Mutations in an antibody Fv designed against a DUF2249 domain-containing protein

The target was a DUF2249 domain-containing protein from Actinomycetes, possibly a single domain of it. Its site consisted mainly of helices and adjoining loops, where histidines and charged residues lay beside a small hydrophobic patch.

Target sequence: MLESGVARTDLDVRGLPRERRHALITAAVDALVPGEGFVLANDHDPVHLRTLLAERYPGQLTWEYLAEGPALWRVMIGRQACC

Starting Fv: VH: QVQLLESGAVLARPGTSVKISCKASGFTLTDYLMHWVKQRPGQGLEWIGGNNPFSGRTMYDPKFQGRVTITADTSTSTVFMELSSLRSEDTAVYYCARDDENAFDYWGQGTLVTVSS VL: DIQMTQSPSSLSASVGDRVTITCKASQDISNHLSWYQQKPEKAPKSLIYYADKLEDGVPSRFSGSGSGTDYTLTISSLQPEDFATYYCLQLKDYPLTFGGGTKVEIK

The two are predicted to dock like this:
Amino acid sequence: MLESGVARTDLDVRGLPRERRHALITAAVDALVPGEGFVLANDHDPVHLRTLLAERYPGQLTWEYLAEGPALWRVMIGRQACC
Amino acid sequence: QVQLLESGAVLARPGTSVKISCKASGFTLTDYLMHWVKQRPGQGLEWIGGNNPFSGRTMYDPKFQGRVTITADTSTSTVFMELSSLRSEDTAVYYCARDDENAFDYWGQGTLVTVSS
Amino acid sequence: DIQMTQSPSSLSASVGDRVTITCKASQDISNHLSWYQQKPEKAPKSLIYYADKLEDGVPSRFSGSGSGTDYTLTISSLQPEDFATYYCLQLKDYPLTFGGGTKVEIK
């Protein structure tokens, strides 16, 4: 299990209009370099987002639940450090 | 402004195929899962299948497996559903829909397919 | 496959009434459920995501509740524009499945 230099970063989308959340999250993931990560704070379990991101970055992301609702879901999303 | 614009109504004979398009604007198609939904006249909604336009991965309801093909052309921001071996029970309105985390938040206006004997 | 049983299939109500519609899943769907409103000859409109979260722009008289297998859509004070057919959708596992629908008519 690779875990590297991931800073605790709360990207809290719960106060944003729903239309803005998806693009903001995907941009944050796209900007990750190996060994970096952030914490997504969301109002629900983002399983379809997880599927999308896993297929976009196959084998390259880590996904760890830090809080599992009911009102706050926190997920550490990281980019694996390379060899 | 998000919009899903479907192709026009189709009149088809049994045993033929139809291919419906769904052109997306106002968002990046490869960032979302996309789905197709059937509604027979006066009936409820039925999920046909979906795909990830980024990866090309598809999922189908077993009832449609083997007769339906869902594809995407990311260069034109368009998803397609092709239904083959048409039968009278395939007469329905077909919707495309965007999946935005636990909901289909935007829908096409629907494409009426009429299969006449 | 997850079966969604939606009830009632139809109801008649007056403006101002409280309306409840239920969906029961054949297995736990862990709040992966959405609610839609459909008016005649129109595409469905998303109302509720993740069982109880209101979509932007949806009136607050709409609310969702439930967990596990049992879910409810409530309209606290029915308005004339609320006469429509309502559907639930489970998004937990493929194939995705809709409830059978509930037609809400004016009394």
């Amino acid at each position: 299990m690779l875990e590297s230099g991931v800073a605790r970063t709360d990207l809290d989308v719960r106060g944003l209009p729903r239309e803005r959340r998806h693009a903001l999250i995907t941009a944050a993931v796209d900007a990750l370099v190996p060994g970096e990560g952030f914490v997504l704070a969301n109002d629900h379990d983002p399983v379809h987002l997880r599927t999308l991101l896993a297929e976009r970055y196959p084998g390259q992301l880590t996904w760890e639940y830090l809080a599992e609702g009911p009102a706050l879901w926190r997920v550490m999303i990281g980019r694996q450090a390379c060899c | 402004q998000v919009q899903l614009l479907e192709s026009g109504a189709v009149l088809a004979r049994p045993g033929t195929s139809v291919k419906i398009s769904c052109k997306a604007s106002g968002f990046t198609l490869t960032d979302y899962l996309m789905h197709w939904v059937k509604q027979r006249p006066g009936q409820g909604l039925e999920w046909i299948g979906g795909n990830n336009p980024f990866s090309g991965r598809t999922m189908y309801d077993p009832k449609f497996q083997g007769r339906v093909t869902i594809t995407a052309d990311t260069s034109t921001s368009t998803v397609f559903m092709e239904l083959s071996s048409l039968r009278s029970e395939d007469t329905a309105v077909y919707y495309c829909a965007r999946d935005d985390e636990n909901a289909f938040d935007y829908w096409g206006q629907g494409t009426l397919v009429t299969v006449s004997s | 496959d997850i079966q969604m049983t939606q009830s009632p299939s139809s109801l008649s109500a007056s403006v101002g009434d409280r309306v409840t519609i239920t969906c029961k899943a054949s297995q736990d769907i862990s709040n992966h459920l959405s609610w839609y409103q459909q008016k005649p000859e129109k595409a469905p409109k998303s109302l509720i995501y993740y069982a109880d979260k209101l979509e932007d722009g949806v009136p607050s008289r709409f609310s969702g509740s439930g967990s596990g297998t049992d879910y409810t859509l409530t309209i606290s004070s029915l308005q004339p524009e609320d006469f429509a057919t309502y559907y639930c959708l489970q998004l937990k596992d493929y194939p995705l499945t809709f409830g059978g629908g509930t037609k809400v008519e004016i009394k």

All structures and binding outcomes described here were computed rather than measured. HC and LC mark the antibody's heavy and light chains, and residues without either prefix belong to the target. Numbering is sequential along each chain and follows no antibody scheme.

In the starting model, CDR-H3 reached R18, H44 and H48, CDR-H1 lay against H22 and L52, and CDR-H2 faced target E55 and R56. The light chain met R18, R21 and the stretch from D43 to H48. Each candidate was made from, and compared with, the best design so far, termed the baseline.

1. HC Y106R left predicted affinity essentially unchanged. The CDR-H3 tyrosine had rested against E19 and hydrogen-bonded to it, whereas arginine found no stable partner, despite a charge complementary to that glutamate. LC Y49 also lost its hydrogen bond to R21. These contacts appeared to contribute little on balance, and the starting design remained the baseline.

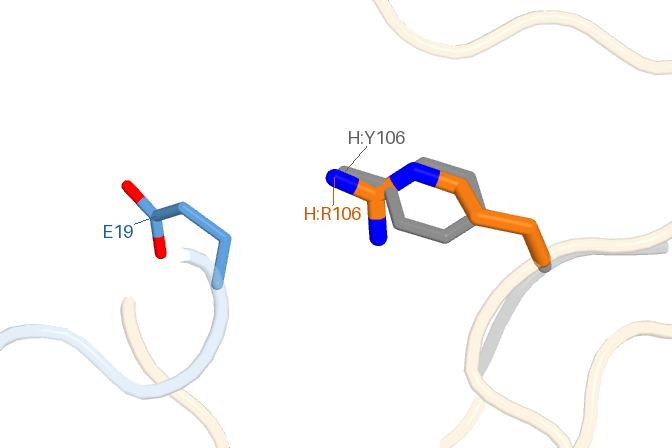
HC Y106R beside E19, with the old side chain in gray, the new one in orange and the target in blue. Each close-up shows one of several predicted models, with close polar atoms joined by dashes; the discussion ignores those that don't recur across predictions.

2. HC D100S came out ahead in the prediction and was carried forward. Both residues bonded to R18 through the CDR-H3 backbone, so the direct contact was unaltered. Elsewhere, HC E101 gained a hydrogen bond to H22 and LC D56 settled against R18, while HC Y106 no longer packed against E19. Removing a negative charge from this very acidic loop may have eased repulsion and let its neighbours sit more favorably.

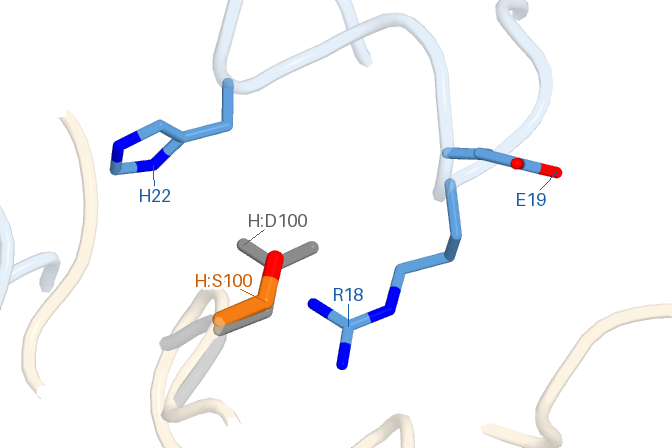
HC D100S with target residues R18, E19 and H22.

3. With HC N52S, predicted affinity was much lower, and the mutation was dropped. Serine preserved the CDR-H2 asparagine's hydrogen bond to target E55. HC F54 gained packing against that glutamate, and HC E101 gained packing against L49 and a hydrogen bond to its backbone. The contacts did not account for the large decline.

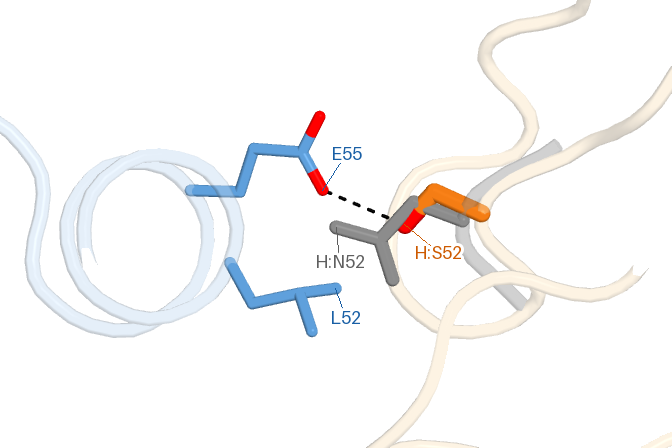
HC N52S with target residues L52 and E55.

4. HC A103F caused the modelled interface to deteriorate sharply. Alanine had only grazed R18, and phenylalanine packed against it. HC R98 gained a salt bridge to E19 and HC N102 a hydrogen bond to the V47 backbone, but HC E101 lost its backbone bond to R18 and side-chain bonds to H22 and H44. The bulky ring probably rearranged CDR-H3 at the expense of more valuable contacts, and alanine was kept.

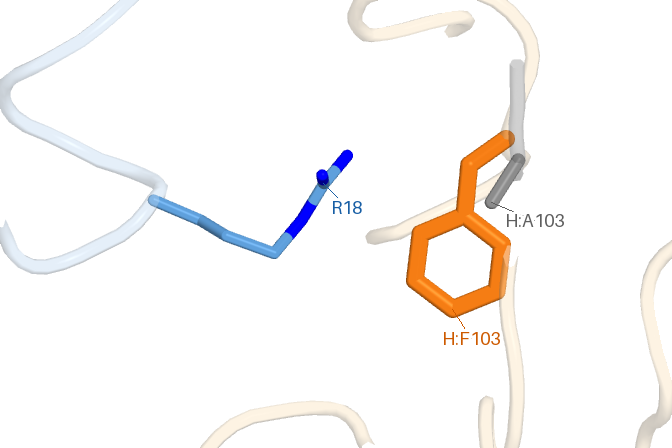
HC A103F next to target R18.

5. HC E101R made the Fv far less likely to bind, by the model, and was discarded. The glutamate had lain against R18 and H44, bonding to both through its backbone and to H22 and H44 through its side chain. The mutant could not be placed reliably on the target, so its contacts were unknown. A longer, positive side chain was presumably ill suited to a site lined with histidines and arginines.

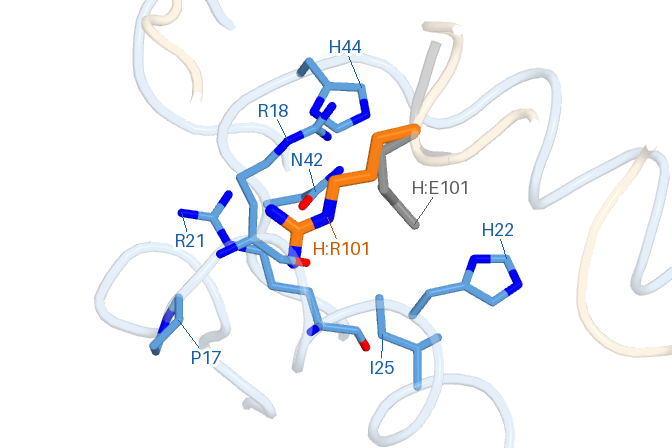
HC E101R overlaid on the baseline pose, with target residues including R18, R21, H22 and H44.

6. LC E55A was expected to reduce affinity greatly. This CDR-L2 glutamate had formed a salt bridge with R18, whereas alanine made no lasting contact, and LC D56 also lost its packing against R18. HC R98 gained a salt bridge to E19, but HC D105 came close to that same negative charge. Charge pairing with R18 appeared important, and the glutamate stayed.

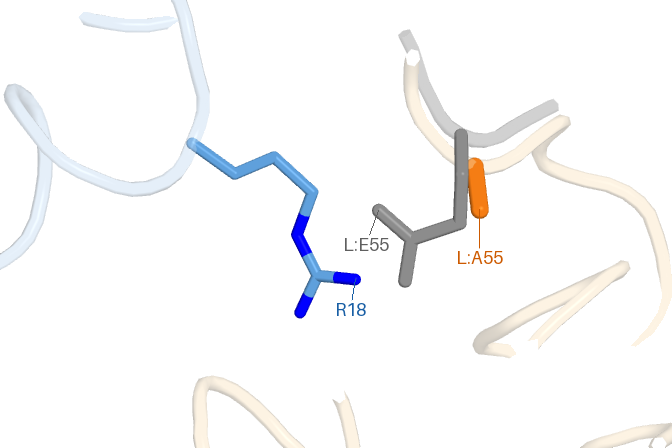
LC E55A next to target R18.

7. HC A103N came out behind in the prediction and was not retained. Like alanine, asparagine scarcely reached R18. As with phenylalanine, HC N102 gained a hydrogen bond to the V47 backbone while HC E101 lost its backbone bond to R18 and its side-chain bond to H44. The shared pattern suggested that extra volume here, whether polar or aromatic, disturbed the loop.

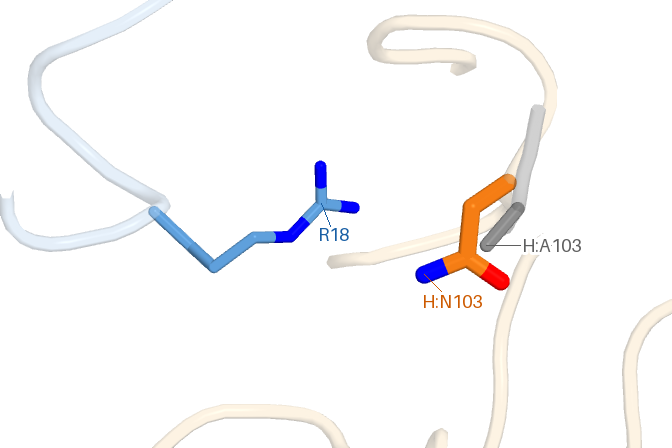
HC A103N with target R18.

8. For HC E101Y, predicted affinity fell far below that of the baseline, which was kept. The model gave no dependable bound arrangement to compare with the glutamate's contacts to R18, H22 and H44. Because neutral tyrosine fared poorly as well as arginine, charge reversal was unlikely to be the whole explanation. The site probably favored the smaller size and hydrogen-bond acceptors of glutamate.

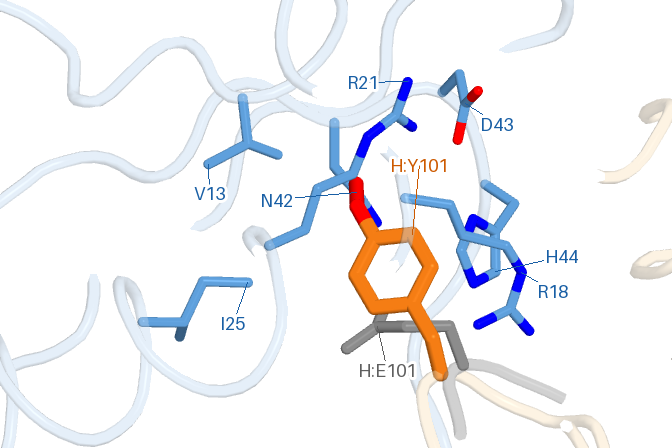
HC E101Y among target residues including R18, R21, D43 and H44.

9. HC S55K lowered predicted affinity and was set aside. The CDR-H2 serine had both touched and hydrogen-bonded to target E55. Lysine kept only the packing and formed no salt bridge, and HC E101 lost its bond to H22. A short, well-placed hydroxyl seemed more useful here than an opposite charge on a long, flexible side chain.

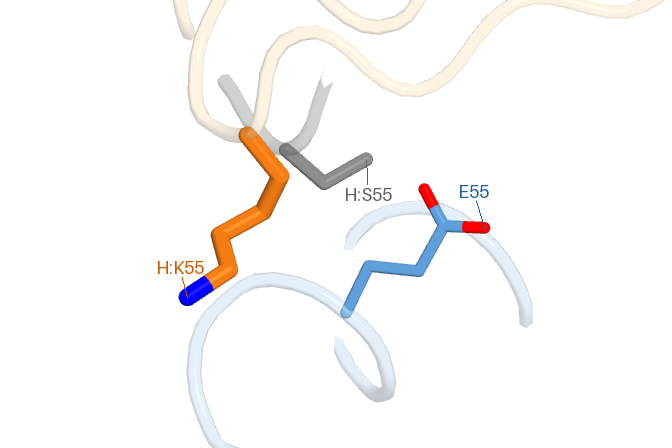
HC S55K beside target E55.

10. After LC Y49F, the modelled interface deteriorated markedly. This framework tyrosine had packed against R18 and D43 and hydrogen-bonded to R21 and D43. Phenylalanine, lacking the hydroxyl, made neither bond and lay against R18 and H44. Packing against R18 also passed from LC D56 to LC E55, and HC E101 lost its bond to H22. The hydroxyl probably anchored the ring in this polar patch, and tyrosine was retained.

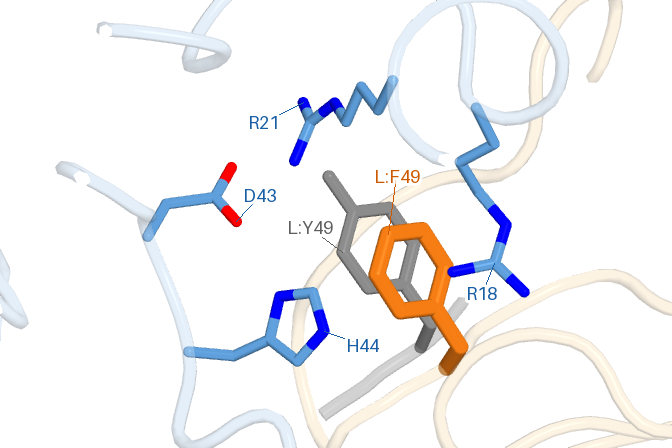
LC Y49F with target residues R18, R21, D43 and H44.

11. The HC Y32S candidate was less likely to bind, by the model, and did not replace the baseline. The CDR-H1 tyrosine had rested on H22, whereas serine only brushed H22 and L52. Hydrogen bonds from HC E101 to H22 and H44, and from LC Y49 to R21, also disappeared. The aromatic ring may have both covered H22 and supported the surrounding polar network.

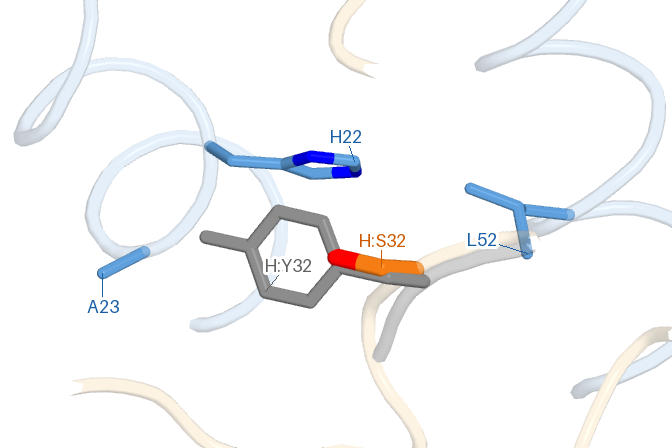
HC Y32S with target residues H22, A23 and L52.

12. HC L33Y was expected to reduce affinity, so leucine stayed. Leucine had fitted against H48 and L52. Tyrosine kept L52 but exchanged H48 for packing and a hydrogen bond with target E55. HC E101 gained contact with L49, and LC E55 replaced LC D56 in packing against R18. The added polar bond apparently did not compensate for losing the compact aliphatic fit beside H48.

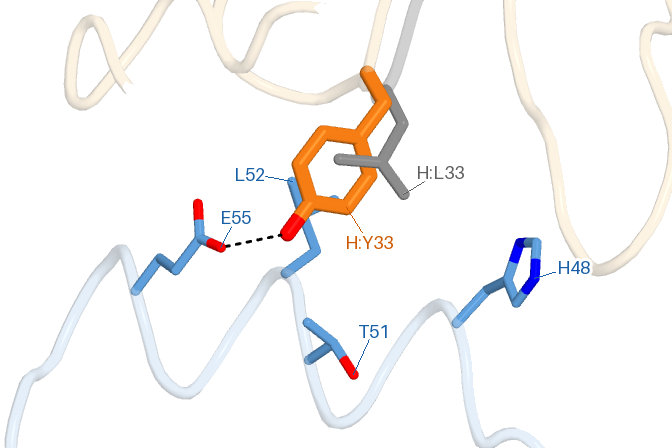
HC L33Y with target residues H48, T51, L52 and E55.

13. With HC F54L, the modelled interface improved, and the mutation joined HC D100S in the baseline. Leucine lay against R56 as phenylalanine had, and the only other change was the loss of a hydrogen bond from HC E101 to H44. The contacts thus offered no clear reason for the gain, although leucine may have fitted the arginine's aliphatic stem more easily than a rigid ring.

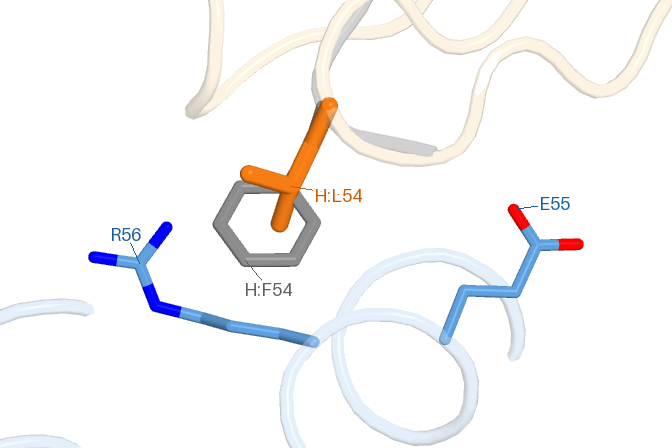
HC F54L with target residues E55 and R56.

14. LC L96W fell behind the new baseline in the prediction and was dropped. The CDR-L3 leucine had made only marginal contact with H48, and tryptophan packed against it. However, HC L33 lost its own packing against H48 and HC E101 its packing against H22, although HC S100 gained a backbone bond to R18. The large indole may have displaced an existing partner from an already occupied surface.

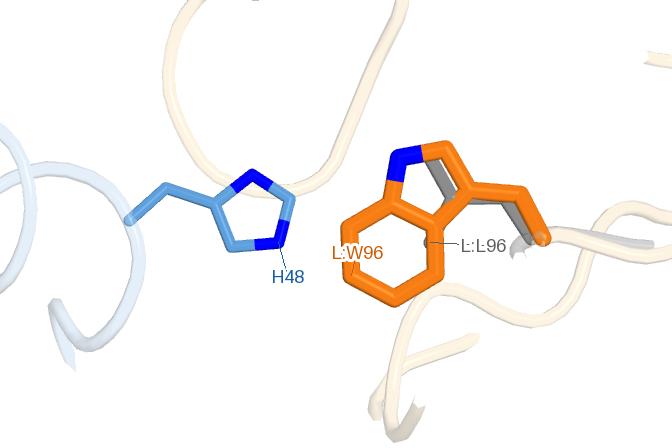
LC L96W next to target H48.

15. LC E55A, now made alongside HC F54L/D100S, again gave much lower predicted affinity and was rejected. Alanine offered nothing in place of the salt bridge to R18, and HC R98 and HC D105 again approached E19. HC S100 gained a backbone bond to R18, but HC E101 lost its contacts with H22 and HC N102 its packing against H44. The result on a second background strengthened the inference that R18 needed this acidic partner.

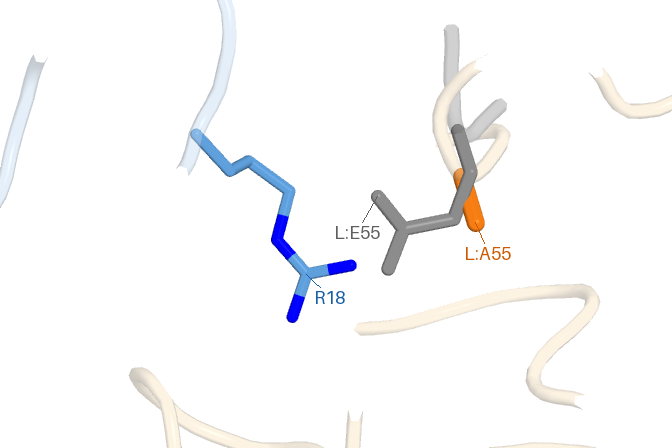
LC E55A with target R18.

16. LC L91V made binding less likely in the model, and the baseline stood. Valine preserved both the packing and the backbone hydrogen bond of the CDR-L3 leucine with H48. The changes lay in CDR-H3, where HC S100 gained a backbone bond to R18, while HC E101 gained bonds to H44 but lost its backbone bond to R18 and its packing against H22. These mixed changes did not clearly explain the decline.

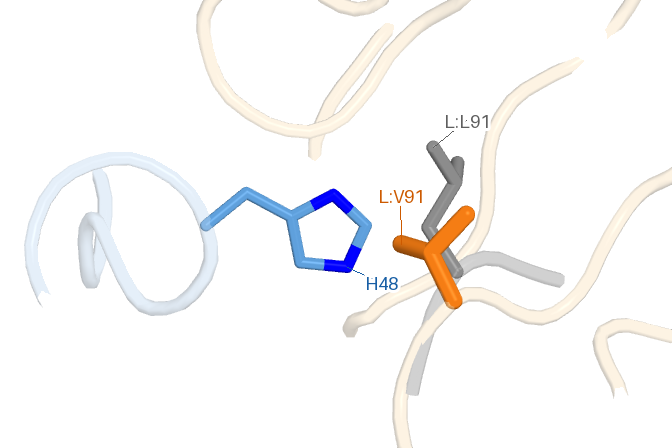
LC L91V beside target H48.

17. HC L54I came out far behind in the prediction, and leucine was kept. Isoleucine still lay against R56, and new contacts appeared between the HC T30 backbone and R56, HC D31 and T26, and HC N52 and target E55. No lost contact explained the result. Since leucine outperformed both phenylalanine and its own β-branched isomer, side-chain shape probably mattered more than hydrophobicity alone.

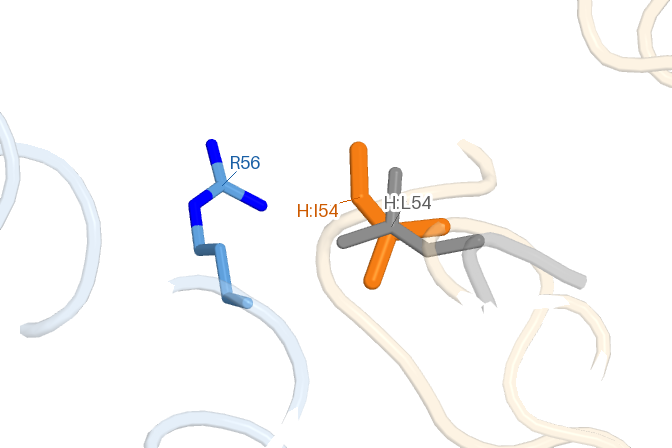
HC L54I next to target R56.

The best design overall carried HC F54L/D100S with an unchanged light chain. Its predicted affinity was much higher than that of the starting Fv, and its interface was modelled with confidence.

Final Fv: VH: QVQLLESGAVLARPGTSVKISCKASGFTLTDYLMHWVKQRPGQGLEWIGGNNPLSGRTMYDPKFQGRVTITADTSTSTVFMELSSLRSEDTAVYYCARDSENAFDYWGQGTLVTVSS VL: DIQMTQSPSSLSASVGDRVTITCKASQDISNHLSWYQQKPEKAPKSLIYYADKLEDGVPSRFSGSGSGTDYTLTISSLQPEDFATYYCLQLKDYPLTFGGGTKVEIK

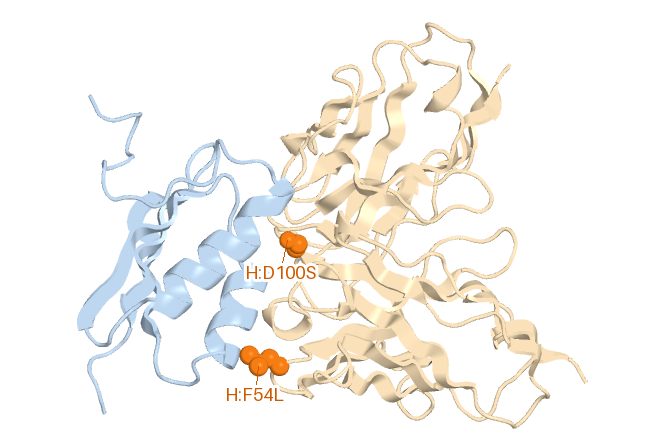
The whole final complex, with the target in pale blue, the Fv in pale orange and the HC F54L/D100S side chains as orange spheres.

Taken together, the predictions favored a binder that met the region around R18, H22 and H44 with precisely placed acidic and aromatic residues. These were glutamate at HC 101 among the histidines, glutamate at LC 55 paired with R18, tyrosine at LC 49 bonded to R21 and D43, and tyrosine at HC 32 against H22. Negative charge was not favored everywhere, since serine was preferred to aspartate at HC 100, and small alanine suited HC 103. Around H48 and L52, the model preferred leucines at HC 33, LC 91 and LC 96. Target E55 was best met by asparagine at HC 52 and serine at HC 55, beside an untested salt bridge from HC R57, and R56 by leucine at HC 54.

The predictions disfavored replacing either key glutamate, removing the LC Y49 hydroxyl, shrinking HC 32 or HC 52, adding bulk at HC 33, HC 55, HC 103 or LC 96, and exchanging leucine for a β-branched residue at HC 54 or LC 91. Additional contacts alone were a poor guide, as several candidates gained them while losing predicted affinity.